Engineer: The target is peptide methionine sulfoxide reductase from Paracoccaceae: MTDLFRAALDAIPESYSEGIFEGRRYRIEKAVLAEDRSVKLVARELGGRDYVSLNHYRLARGDQLRPCEMLEAKVRAFVIGVKPIEV

The starting antibody Fv, numbered sequentially along each chain, is: VH: EVQLVQSGAEVKKPGASVKVSCKASGYTFTDYVMHWVRQAPGQGLEWIGGINLEYGLIKYRQKFQGRVTMTADTSTSTVYMELSSLRSEDTAVYYCARRDPDPDEQKTSYGLAVWGQGTLVTVSS VL: DVQVTQSPSSLSASVGDRVTITCRSSQSLLGFRLIQYLSWYLHKPGKAPQLLIYENSNRASGVPDRFSGSGSGTDFTLTISSLQPEDFATYYCMQSLVNPRTFGQGTKVEIK

Here is the predicted structure of the unmutated complex.
């Protein structure tokens, strides 16, 4: 069963996009590697200092979230809560 | 009252271009996203592309990339779709449609609630 | 691209019948805030399409209670609980999770 985090991560456009999180605008880069087995996401607040960085591995034994120098709760809140800017 | 009023029917020859207008009224034009959808005779609905006026984002369906241009004139609240190098298979009714806003104003609504009346474009030799 | 496939392609029904139309997506349409990025439209010749259902289960303004949407993930259903004369039309689902937006091929509902 796909969990909320994975569904939200999948909804973020690959390559460069922007989104709104807690009223703040972020530039997002999402790279999908190794035939969808690995996702890297970096987001930086436009006009501010916040950032989010993570790797997500999709392994036979289950999904593995690897935050980059930050709390897992922060990374999960961002990915689940960011509203993509889209058409 | 929210309305989208499109330009009138066009008859074009293969190789020509067509520019269809969609004039919006009854809402804050630049806060919304406009889409273009067409239906060829005997066919289903086909998405062409969209323009997010708030952020200046434009996306086209790949098959139209290089032949379609979407623009907007904020002074007249009008969106345009231009399709070049017309072929007979481009004969269709072309619709503009506004993406409906989420009730909580997060712009997460994904329905096309307001449609123009359609513009028939006929491409014939 | 995300493909959405409707079933059936057409059906014949009588006024008062319960009608169901299915839409299957090539990938899950679950996204932001657990929203299902699937909408349903009614289209009659000579008229613009009409939004019936957005976010899978919400009726658009002015749409009668007999229309309902259900399902999740990859499998979605439009139900018309008691078909009315004005409901004979072609119905389309559309996914809006990713670009390009894609419509199902349509389901024509005809009078029996």
């Amino acid at each position: 069963m796909t969990d909320l985090f994975r569904a939200a991560l999948d909804a973020i456009p690959e390559s460069y996009s922007e989104g709104i999180f807690e009223g703040r605008r972020y530039r997002i880069e999402k790279a999908v590697l190794a035939e969808d087995r690995s996702v890297k996401l970096v987001a930086r607040e436009l006009g501010g200092r916040d950032y989010v960085s993570l790797n997500h591995y999709r392994l036979a034994r289950g999904d593995q979230l690897r935050p980059c120098e930050m709390l897992e709760a922060k990374v999960r809140a961002f990915v689940i809560g960011v509203k993509p800017i889209e058409v | 009252e929210v309305q989208l009023v499109q330009s009138g029917a066009e008859v074009k020859k293969p190789g020509a271009s067509v520019k269809v207008s969609c004039k919006a009224s009854g809402y804050t034009f630049t806060d919304y996203v406009m889409h273009w959808v067409r239906q060829a005779p005997g066919q289903g609905l086909e998405w062409i592309g969209g323009i997010n006026l708030e952020y200046g984002l434009i996306k086209y369906r790949q098959k139209f990339q290089g032949r379609v241009t979407m623009t907007a004139d904020t002074s007249t609240s009008t969106v345009y779709m231009e399709l070049s190098s017309l072929r007979s298979e481009d004969t269709a009714v072309y619709y503009c449609a506004r993406r409906d806003p989420d009730p909580d104003e997060q712009k997460t609504s994904y329905g096309l609630a307001v449609w123009g009346q359609g513009t028939l474009v006929t491409v014939s030799s | 691209d995300v493909q959405v496939t409707q079933s059936p392609s057409s059906l014949s029904a009588s006024v008062g019948d319960r009608v169901t139309i299915t839409c299957r997506s090539s990938q899950s349409l679950l996204g932001f805030r657990l929203i299902q990025y699937l909408s349903w439209y009614l289209h009659k010749p000579g008229k613009a399409p009409q939004l019936l259902i957005y976010e899978n289960s919400n009726r658009a303004s002015g749409v009668p209670d007999r229309f309902s949407g259900s399902g999740s993930g990859t499998d979605f259903t439009l139900t018309i609980s008691s078909l009315q004369p004005e409901d004979f039309a072609t119905y389309y689902c559309m996914q809006s999770l990713v670009n390009p937006r894609t419509f199902g091929q349509g389901t024509k509902v005809e009078i029996k």

Analyst: Every structure, gain, loss and neutral effect here is computed rather than measured.

Engineer: What does light-chain L34->F + S96->A do? L34 rests against target L4, and S96 grazes target E86.

Analyst: The pair is predicted to be tolerated, and the starting design stays. The larger F34 reaches target helix residues L4 and A7, while A96 has no lasting contact. Small gains and losses elsewhere may cancel.

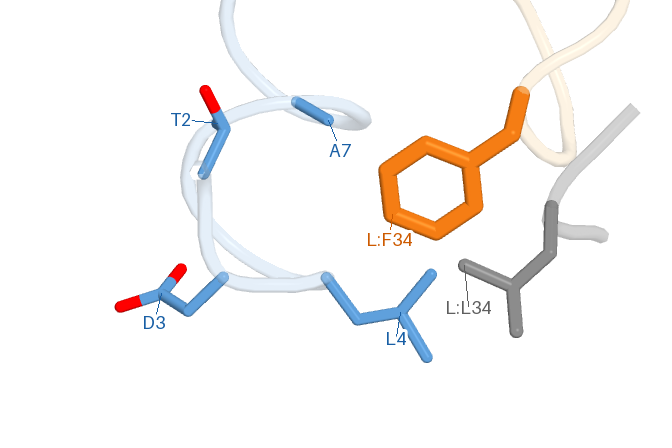
Light-chain L34->F near target L4 and A7, with the old side chain gray, the new one orange and target residues blue. Dashes in these pictures mark polar contacts in a single prediction; the text goes by what most predictions agree on, which may be fewer bonds.

Engineer: And heavy-chain Q106->E + light-chain N99->T? The Q106 backbone hydrogen-bonds to target K83, and N99 brushes target V87.

Analyst: This candidate comes out ahead in the prediction and becomes the best design so far. E106 loses that bond and T99 still only brushes V87, so the contacts don't explain the gain.

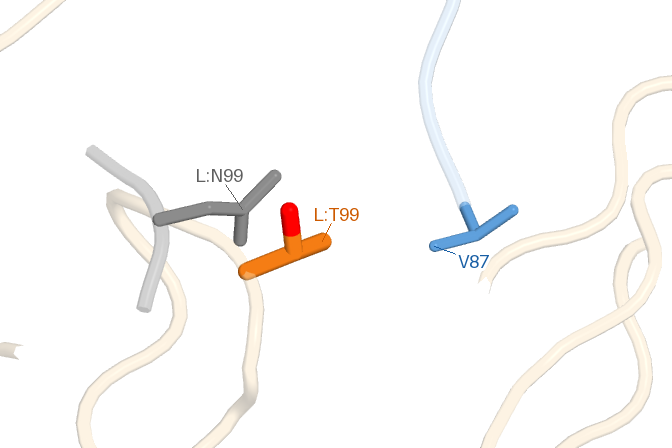
Light-chain N99->T beside target V87.

Engineer: What about heavy-chain Y110->K + light-chain F32->H? Y110 lies against target E86, and F32 covers target G81 through P84.

Analyst: The modelled interaction is about the same, so neither edit is kept. K110 forms a salt bridge with E86, while H32 touches target A8 and P84. The charge pairing may offset reduced coverage of the target's tail.

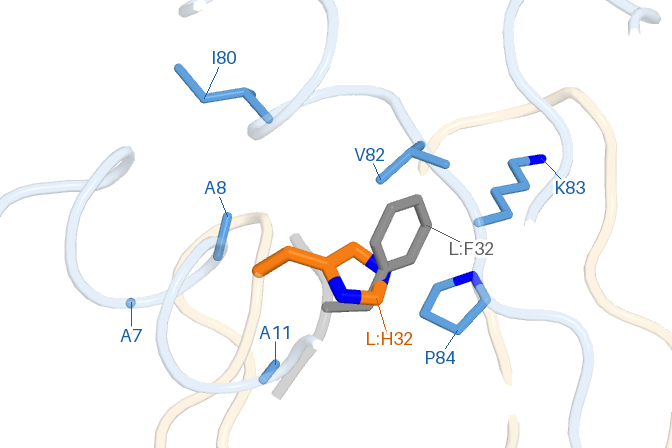
Light-chain F32->H among target A8, V82, K83 and P84.

Engineer: How does heavy-chain G50->M + light-chain L34->F fare? G50 skims target V87, and L34 meets target L4.

Analyst: It is predicted to be severely damaging, with no reliable placement on the target. F34 is tolerated in an earlier pairing, so I suspect methionine crowds the space glycine leaves near V87.

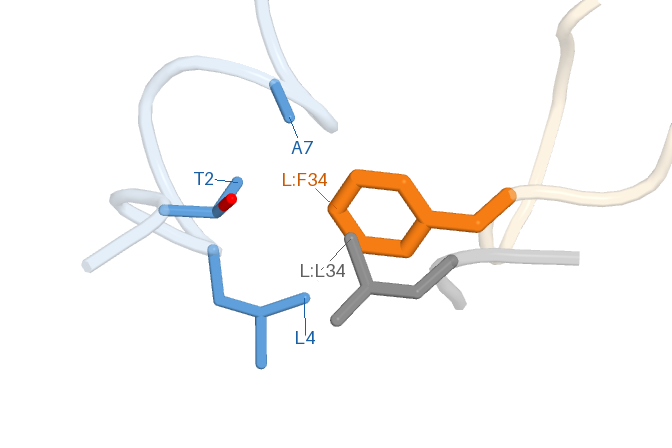
Light-chain L34->F near target T2, L4 and A7.

Engineer: Take heavy-chain E54->K + Y110->F. E54 has no steady partner, and Y110 touches target E86.

Analyst: The prediction is about level, and the candidate is set aside. K54 also finds no partner. F110 keeps the E86 contact, suggesting the ring suffices without its hydroxyl.

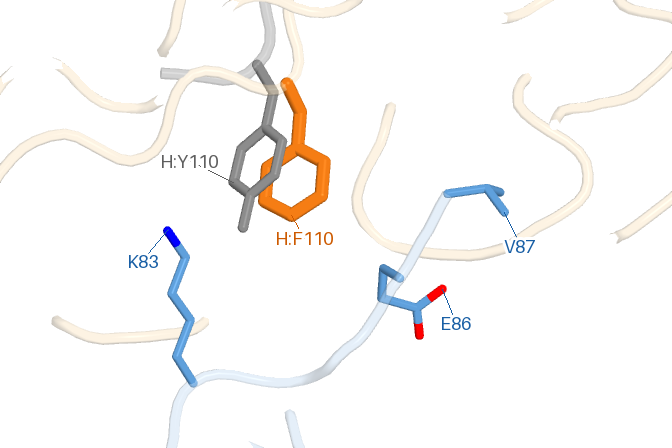
Heavy-chain Y110->F with target K83, E86 and V87.

Engineer: And heavy-chain K59->Y + T108->D? K59 leans on target V87, and T108 just reaches target K83.

Analyst: The modelled interaction gets weaker, and the binding position is uncertain. A rigid ring may fit beside V87 less well than flexible lysine, but either edit could be responsible.

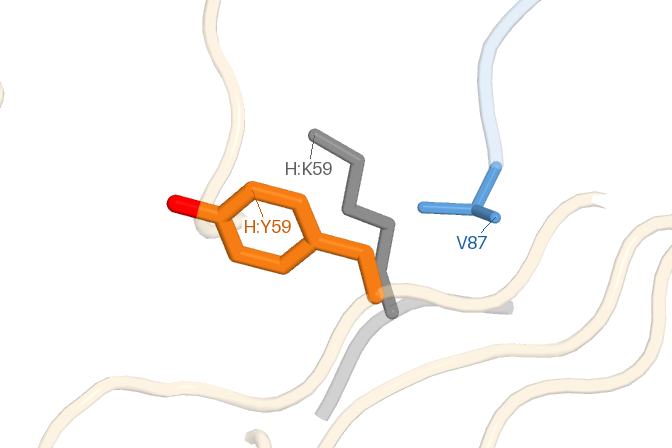
Heavy-chain K59->Y beside target V87.

Engineer: What happens with heavy-chain Y55->G + Y110->S? Y55 sits against target I20 and I85, and Y110 against target E86.

Analyst: It comes out far behind in the prediction, without a dependable structure. Removing both rings probably strips away much of the surface that packs against the target.

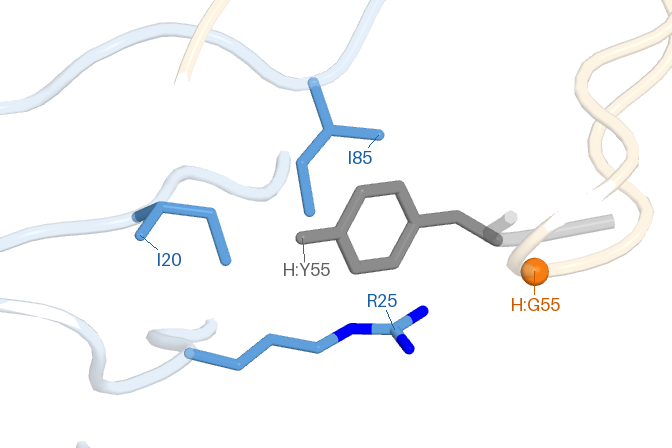
Heavy-chain Y55->G, laid onto the earlier design's pose, near target I20, R25 and I85.

Engineer: How about light-chain L30->M + G31->Y? L30 currently holds no stable contact, and G31 grazes target A11.

Analyst: The pair is predicted to be damaging, and its contacts are unclear. Tyrosine may be too bulky beside the target helix, or the binder's loop may need glycine's flexibility, though methionine could also contribute.

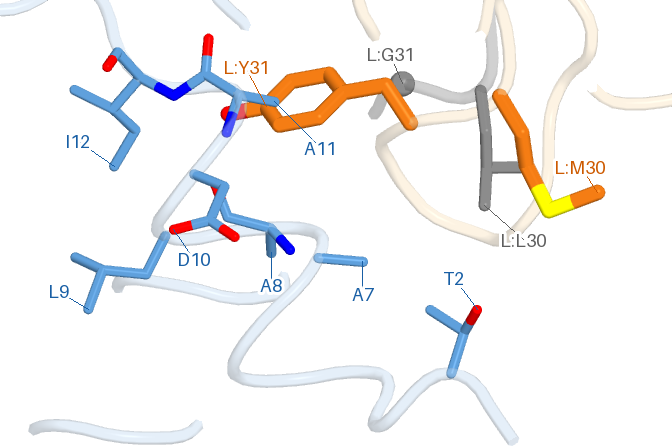
Light-chain L30->M + G31->Y, laid onto the earlier design's pose, near target A7, A8 and A11.

Engineer: Consider heavy-chain Y55->L + light-chain L97->F. Y55 contacts target I20 and I85, while L97 skims target E86.

Analyst: The modelled interaction gets much weaker, with no trustworthy arrangement. Leucine is hydrophobic but may not span both isoleucines as a flat ring does. Its effect can't be separated from that of F97.

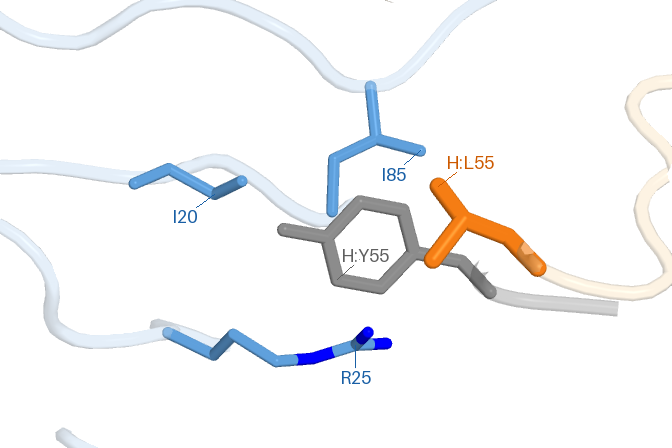
Heavy-chain Y55->L facing target I20, R25 and I85.

Engineer: And heavy-chain E54->D + light-chain N58->K? Neither original residue steadily touches the target.

Analyst: They are predicted to be tolerated, but aren't carried forward. Neither replacement engages the target, which likely explains the neutral result.

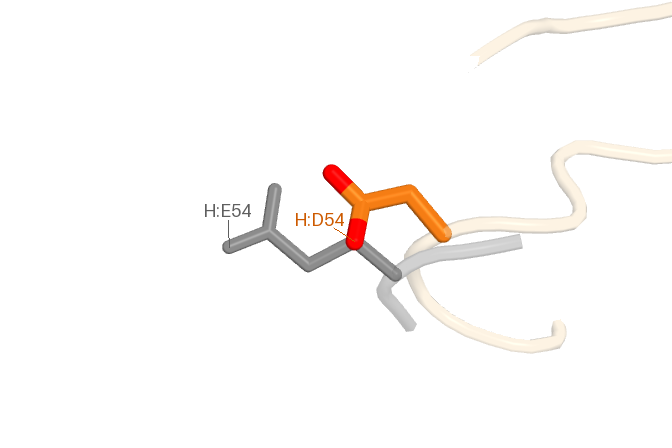
Heavy-chain E54->D, with no target residue close enough to draw.

Engineer: What of heavy-chain V33->I + Y55->N? V33 meets target V87, and Y55 meets target I20 and I85.

Analyst: This candidate falls far behind in the prediction and can't be placed reliably. Small, polar asparagine seems a poor partner for isoleucines, and the extra carbon of I33 might crowd V87.

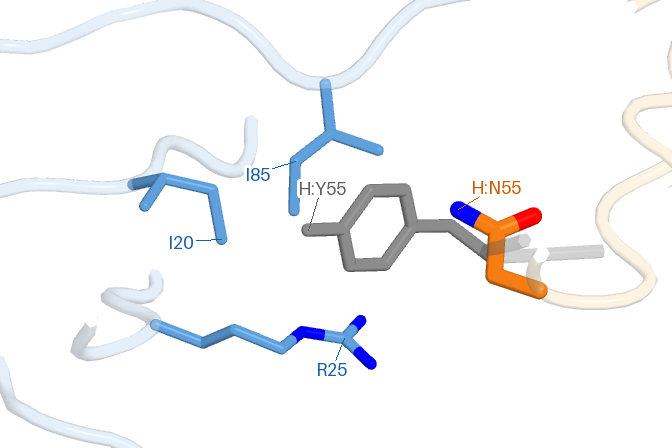
Heavy-chain Y55->N near target I20, R25 and I85.

Engineer: Then heavy-chain Y55->W + Y110->F? The first tyrosine touches target I20 and I85, the second target E86.

Analyst: The modelled interaction weakens, leaving the geometry in doubt. Since F110 is tolerated in another pairing, tryptophan is the likelier cause, perhaps because its double ring is too large here.

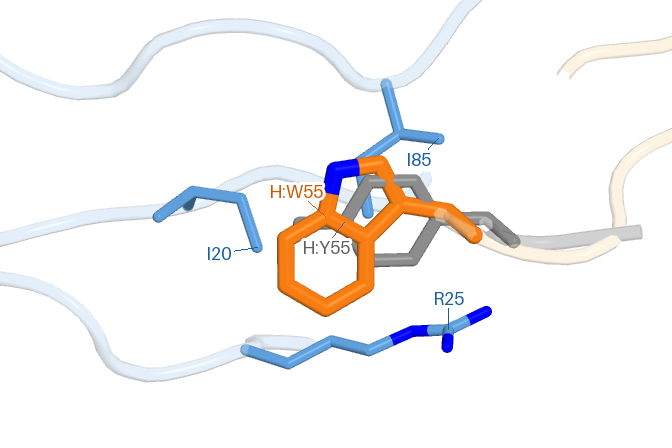
Heavy-chain Y55->W beside target I20, R25 and I85.

Engineer: What does heavy-chain G50->Y + Y55->E give? G50 brushes target V87, and Y55 covers target I20 and I85.

Analyst: It is predicted to be heavily damaging, and no convincing complex emerges. Bulk at position 50 and a charge against hydrophobic side chains are both plausible causes.

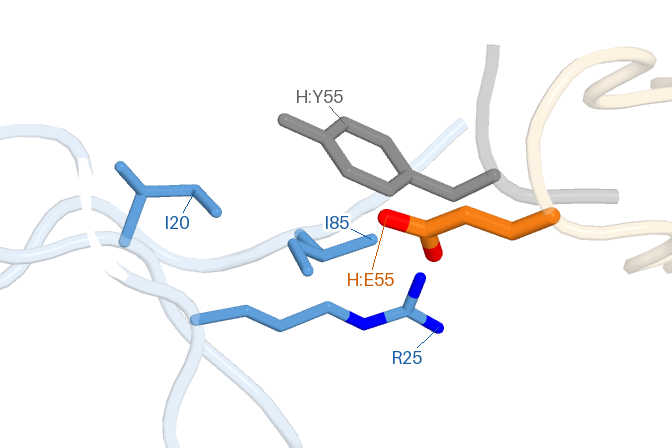
Heavy-chain Y55->E, laid onto the earlier design's pose, with target I20, R25 and I85.

Engineer: And heavy-chain R99->G + D102->G? R99 presses on target V87 and hydrogen-bonds to its backbone, while D102 grazes target K83.

Analyst: The modelled interaction gets much stronger, making this the best design so far. Neither glycine holds the target, and heavy-chain L57 loses V87. However, heavy-chain Y110 gains a hydrogen bond to the target E86 backbone, and light-chain F32 reaches target I12 and P13. Together, the glycines may give the CDR-H3 loop room and flexibility to settle differently.

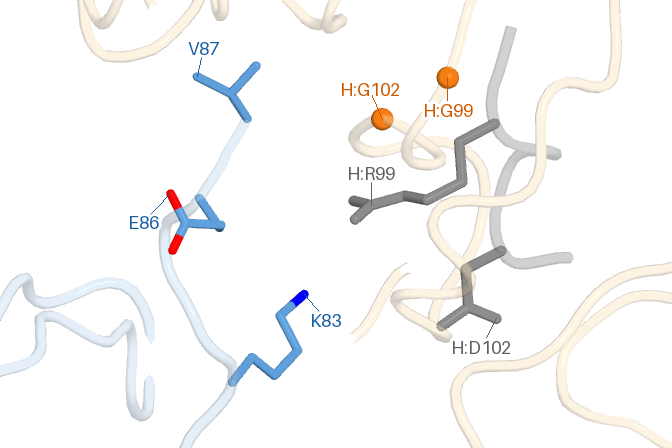
Heavy-chain R99->G + D102->G near target K83, E86 and V87.

Engineer: How about heavy-chain I51->W + Y110->F? I51 skims target V87. Y110 now rests on target E86 and hydrogen-bonds to the target backbone at P84 and E86.

Analyst: The pair is predicted to be advantageous and joins the best design so far. F110 trades those bonds for packing against P84, E86 and V87. W51 still only skims V87, where heavy-chain W47 replaces heavy-chain H35 as a contact. A snugger fit around the tail may explain it, though neither edit can take sole credit.

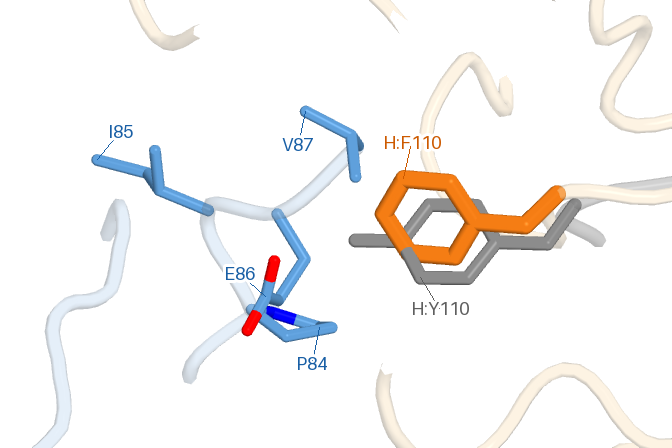
Heavy-chain Y110->F alongside target P84, I85, E86 and V87.

Engineer: What about light-chain F32->M + T99->Y? F32 contacts target I12, P13, V82 and P84, and T99 brushes target E86 and V87.

Analyst: It comes out far behind in the prediction. M32 swaps P13 for target K83, and Y99 lies against V87 and hydrogen-bonds to its backbone. Despite other new contacts, heavy-chain W47 loses V87, heavy-chain L57 loses E86, and heavy-chain K59 loses its salt bridge to E86. Tyrosine may displace the tail, or methionine may fill the ring's place poorly.

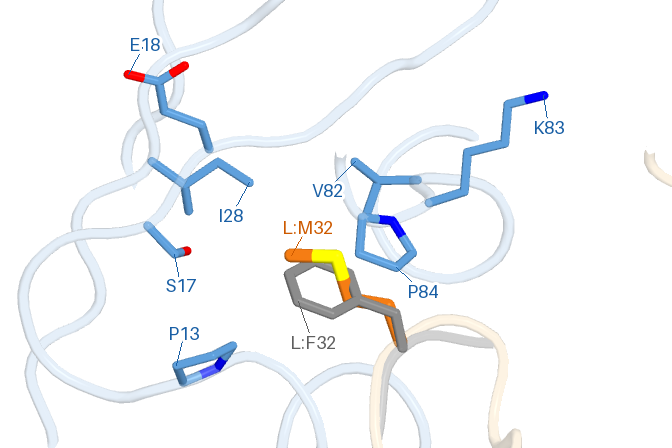
Light-chain F32->M among target P13, V82, K83 and P84.

Engineer: And heavy-chain Y55->M + light-chain R101->K? Y55 touches target I20, R25 and I85, and R101 hydrogen-bonds to the target V87 backbone.

Analyst: The modelled interaction gets far weaker. M55 keeps both isoleucines but loses R25, while K101 retains the bond and adds packing against V87. Losing the ring against arginine may matter, but these modest changes don't explain so large a drop.

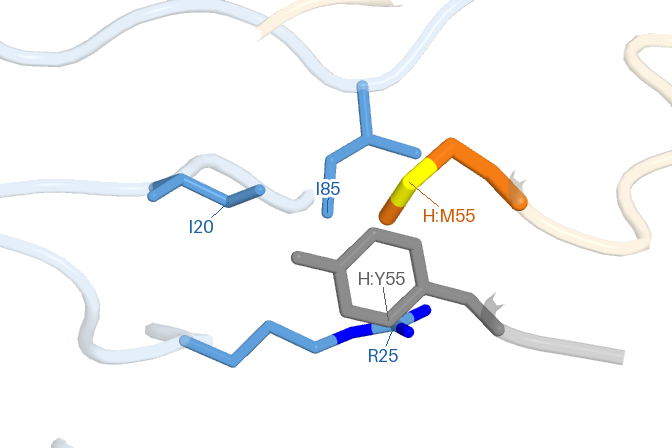
Heavy-chain Y55->M facing target I20, R25 and I85.

Engineer: Which design is best overall?

Analyst: The one carrying heavy-chain I51->W + R99->G + D102->G + Q106->E + Y110->F and light-chain N99->T. It is predicted to be far ahead of the start, with a confidently modelled interface: VH: EVQLVQSGAEVKKPGASVKVSCKASGYTFTDYVMHWVRQAPGQGLEWIGGWNLEYGLIKYRQKFQGRVTMTADTSTSTVYMELSSLRSEDTAVYYCARGDPGPDEEKTSFGLAVWGQGTLVTVSS VL: DVQVTQSPSSLSASVGDRVTITCRSSQSLLGFRLIQYLSWYLHKPGKAPQLLIYENSNRASGVPDRFSGSGSGTDFTLTISSLQPEDFATYYCMQSLVTPRTFGQGTKVEIK

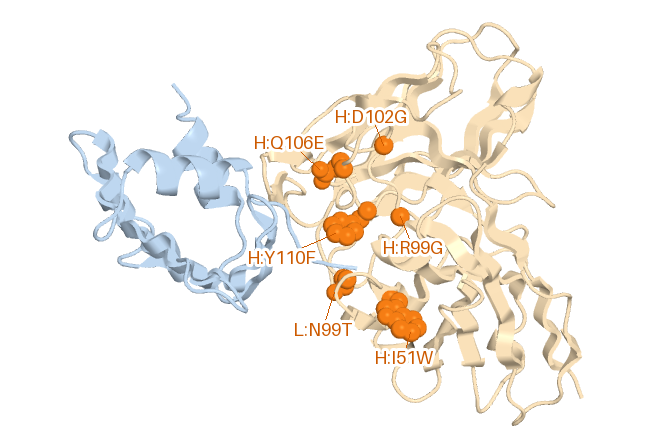
The final complex, with the target pale blue, the binder pale orange and side chains differing from the start as orange spheres.

Engineer: What does this target want from a binder?

Analyst: The predictions favor enclosing its C-terminal tail in largely hydrophobic side chains with a few polar anchors. Heavy-chain V33, W47, L57 and F110 surround target V87, whose backbone hydrogen-bonds with light-chain R101. Target E86 takes a salt bridge from heavy-chain K59 and a backbone hydrogen bond from heavy-chain N52.

On the flanks they favor aromatic rings: heavy-chain Y55 against target I20, R25 and I85, and light-chain F32 against target I12, P13, V82 and P84. They also favor glycines at heavy-chain 99 and 102 together, even at the cost of a hydrogen bond.

They argue against replacing heavy-chain Y55 and against adding bulk at heavy-chain 50 or light-chain 99, near the tail's tip, although each warning rests on paired edits.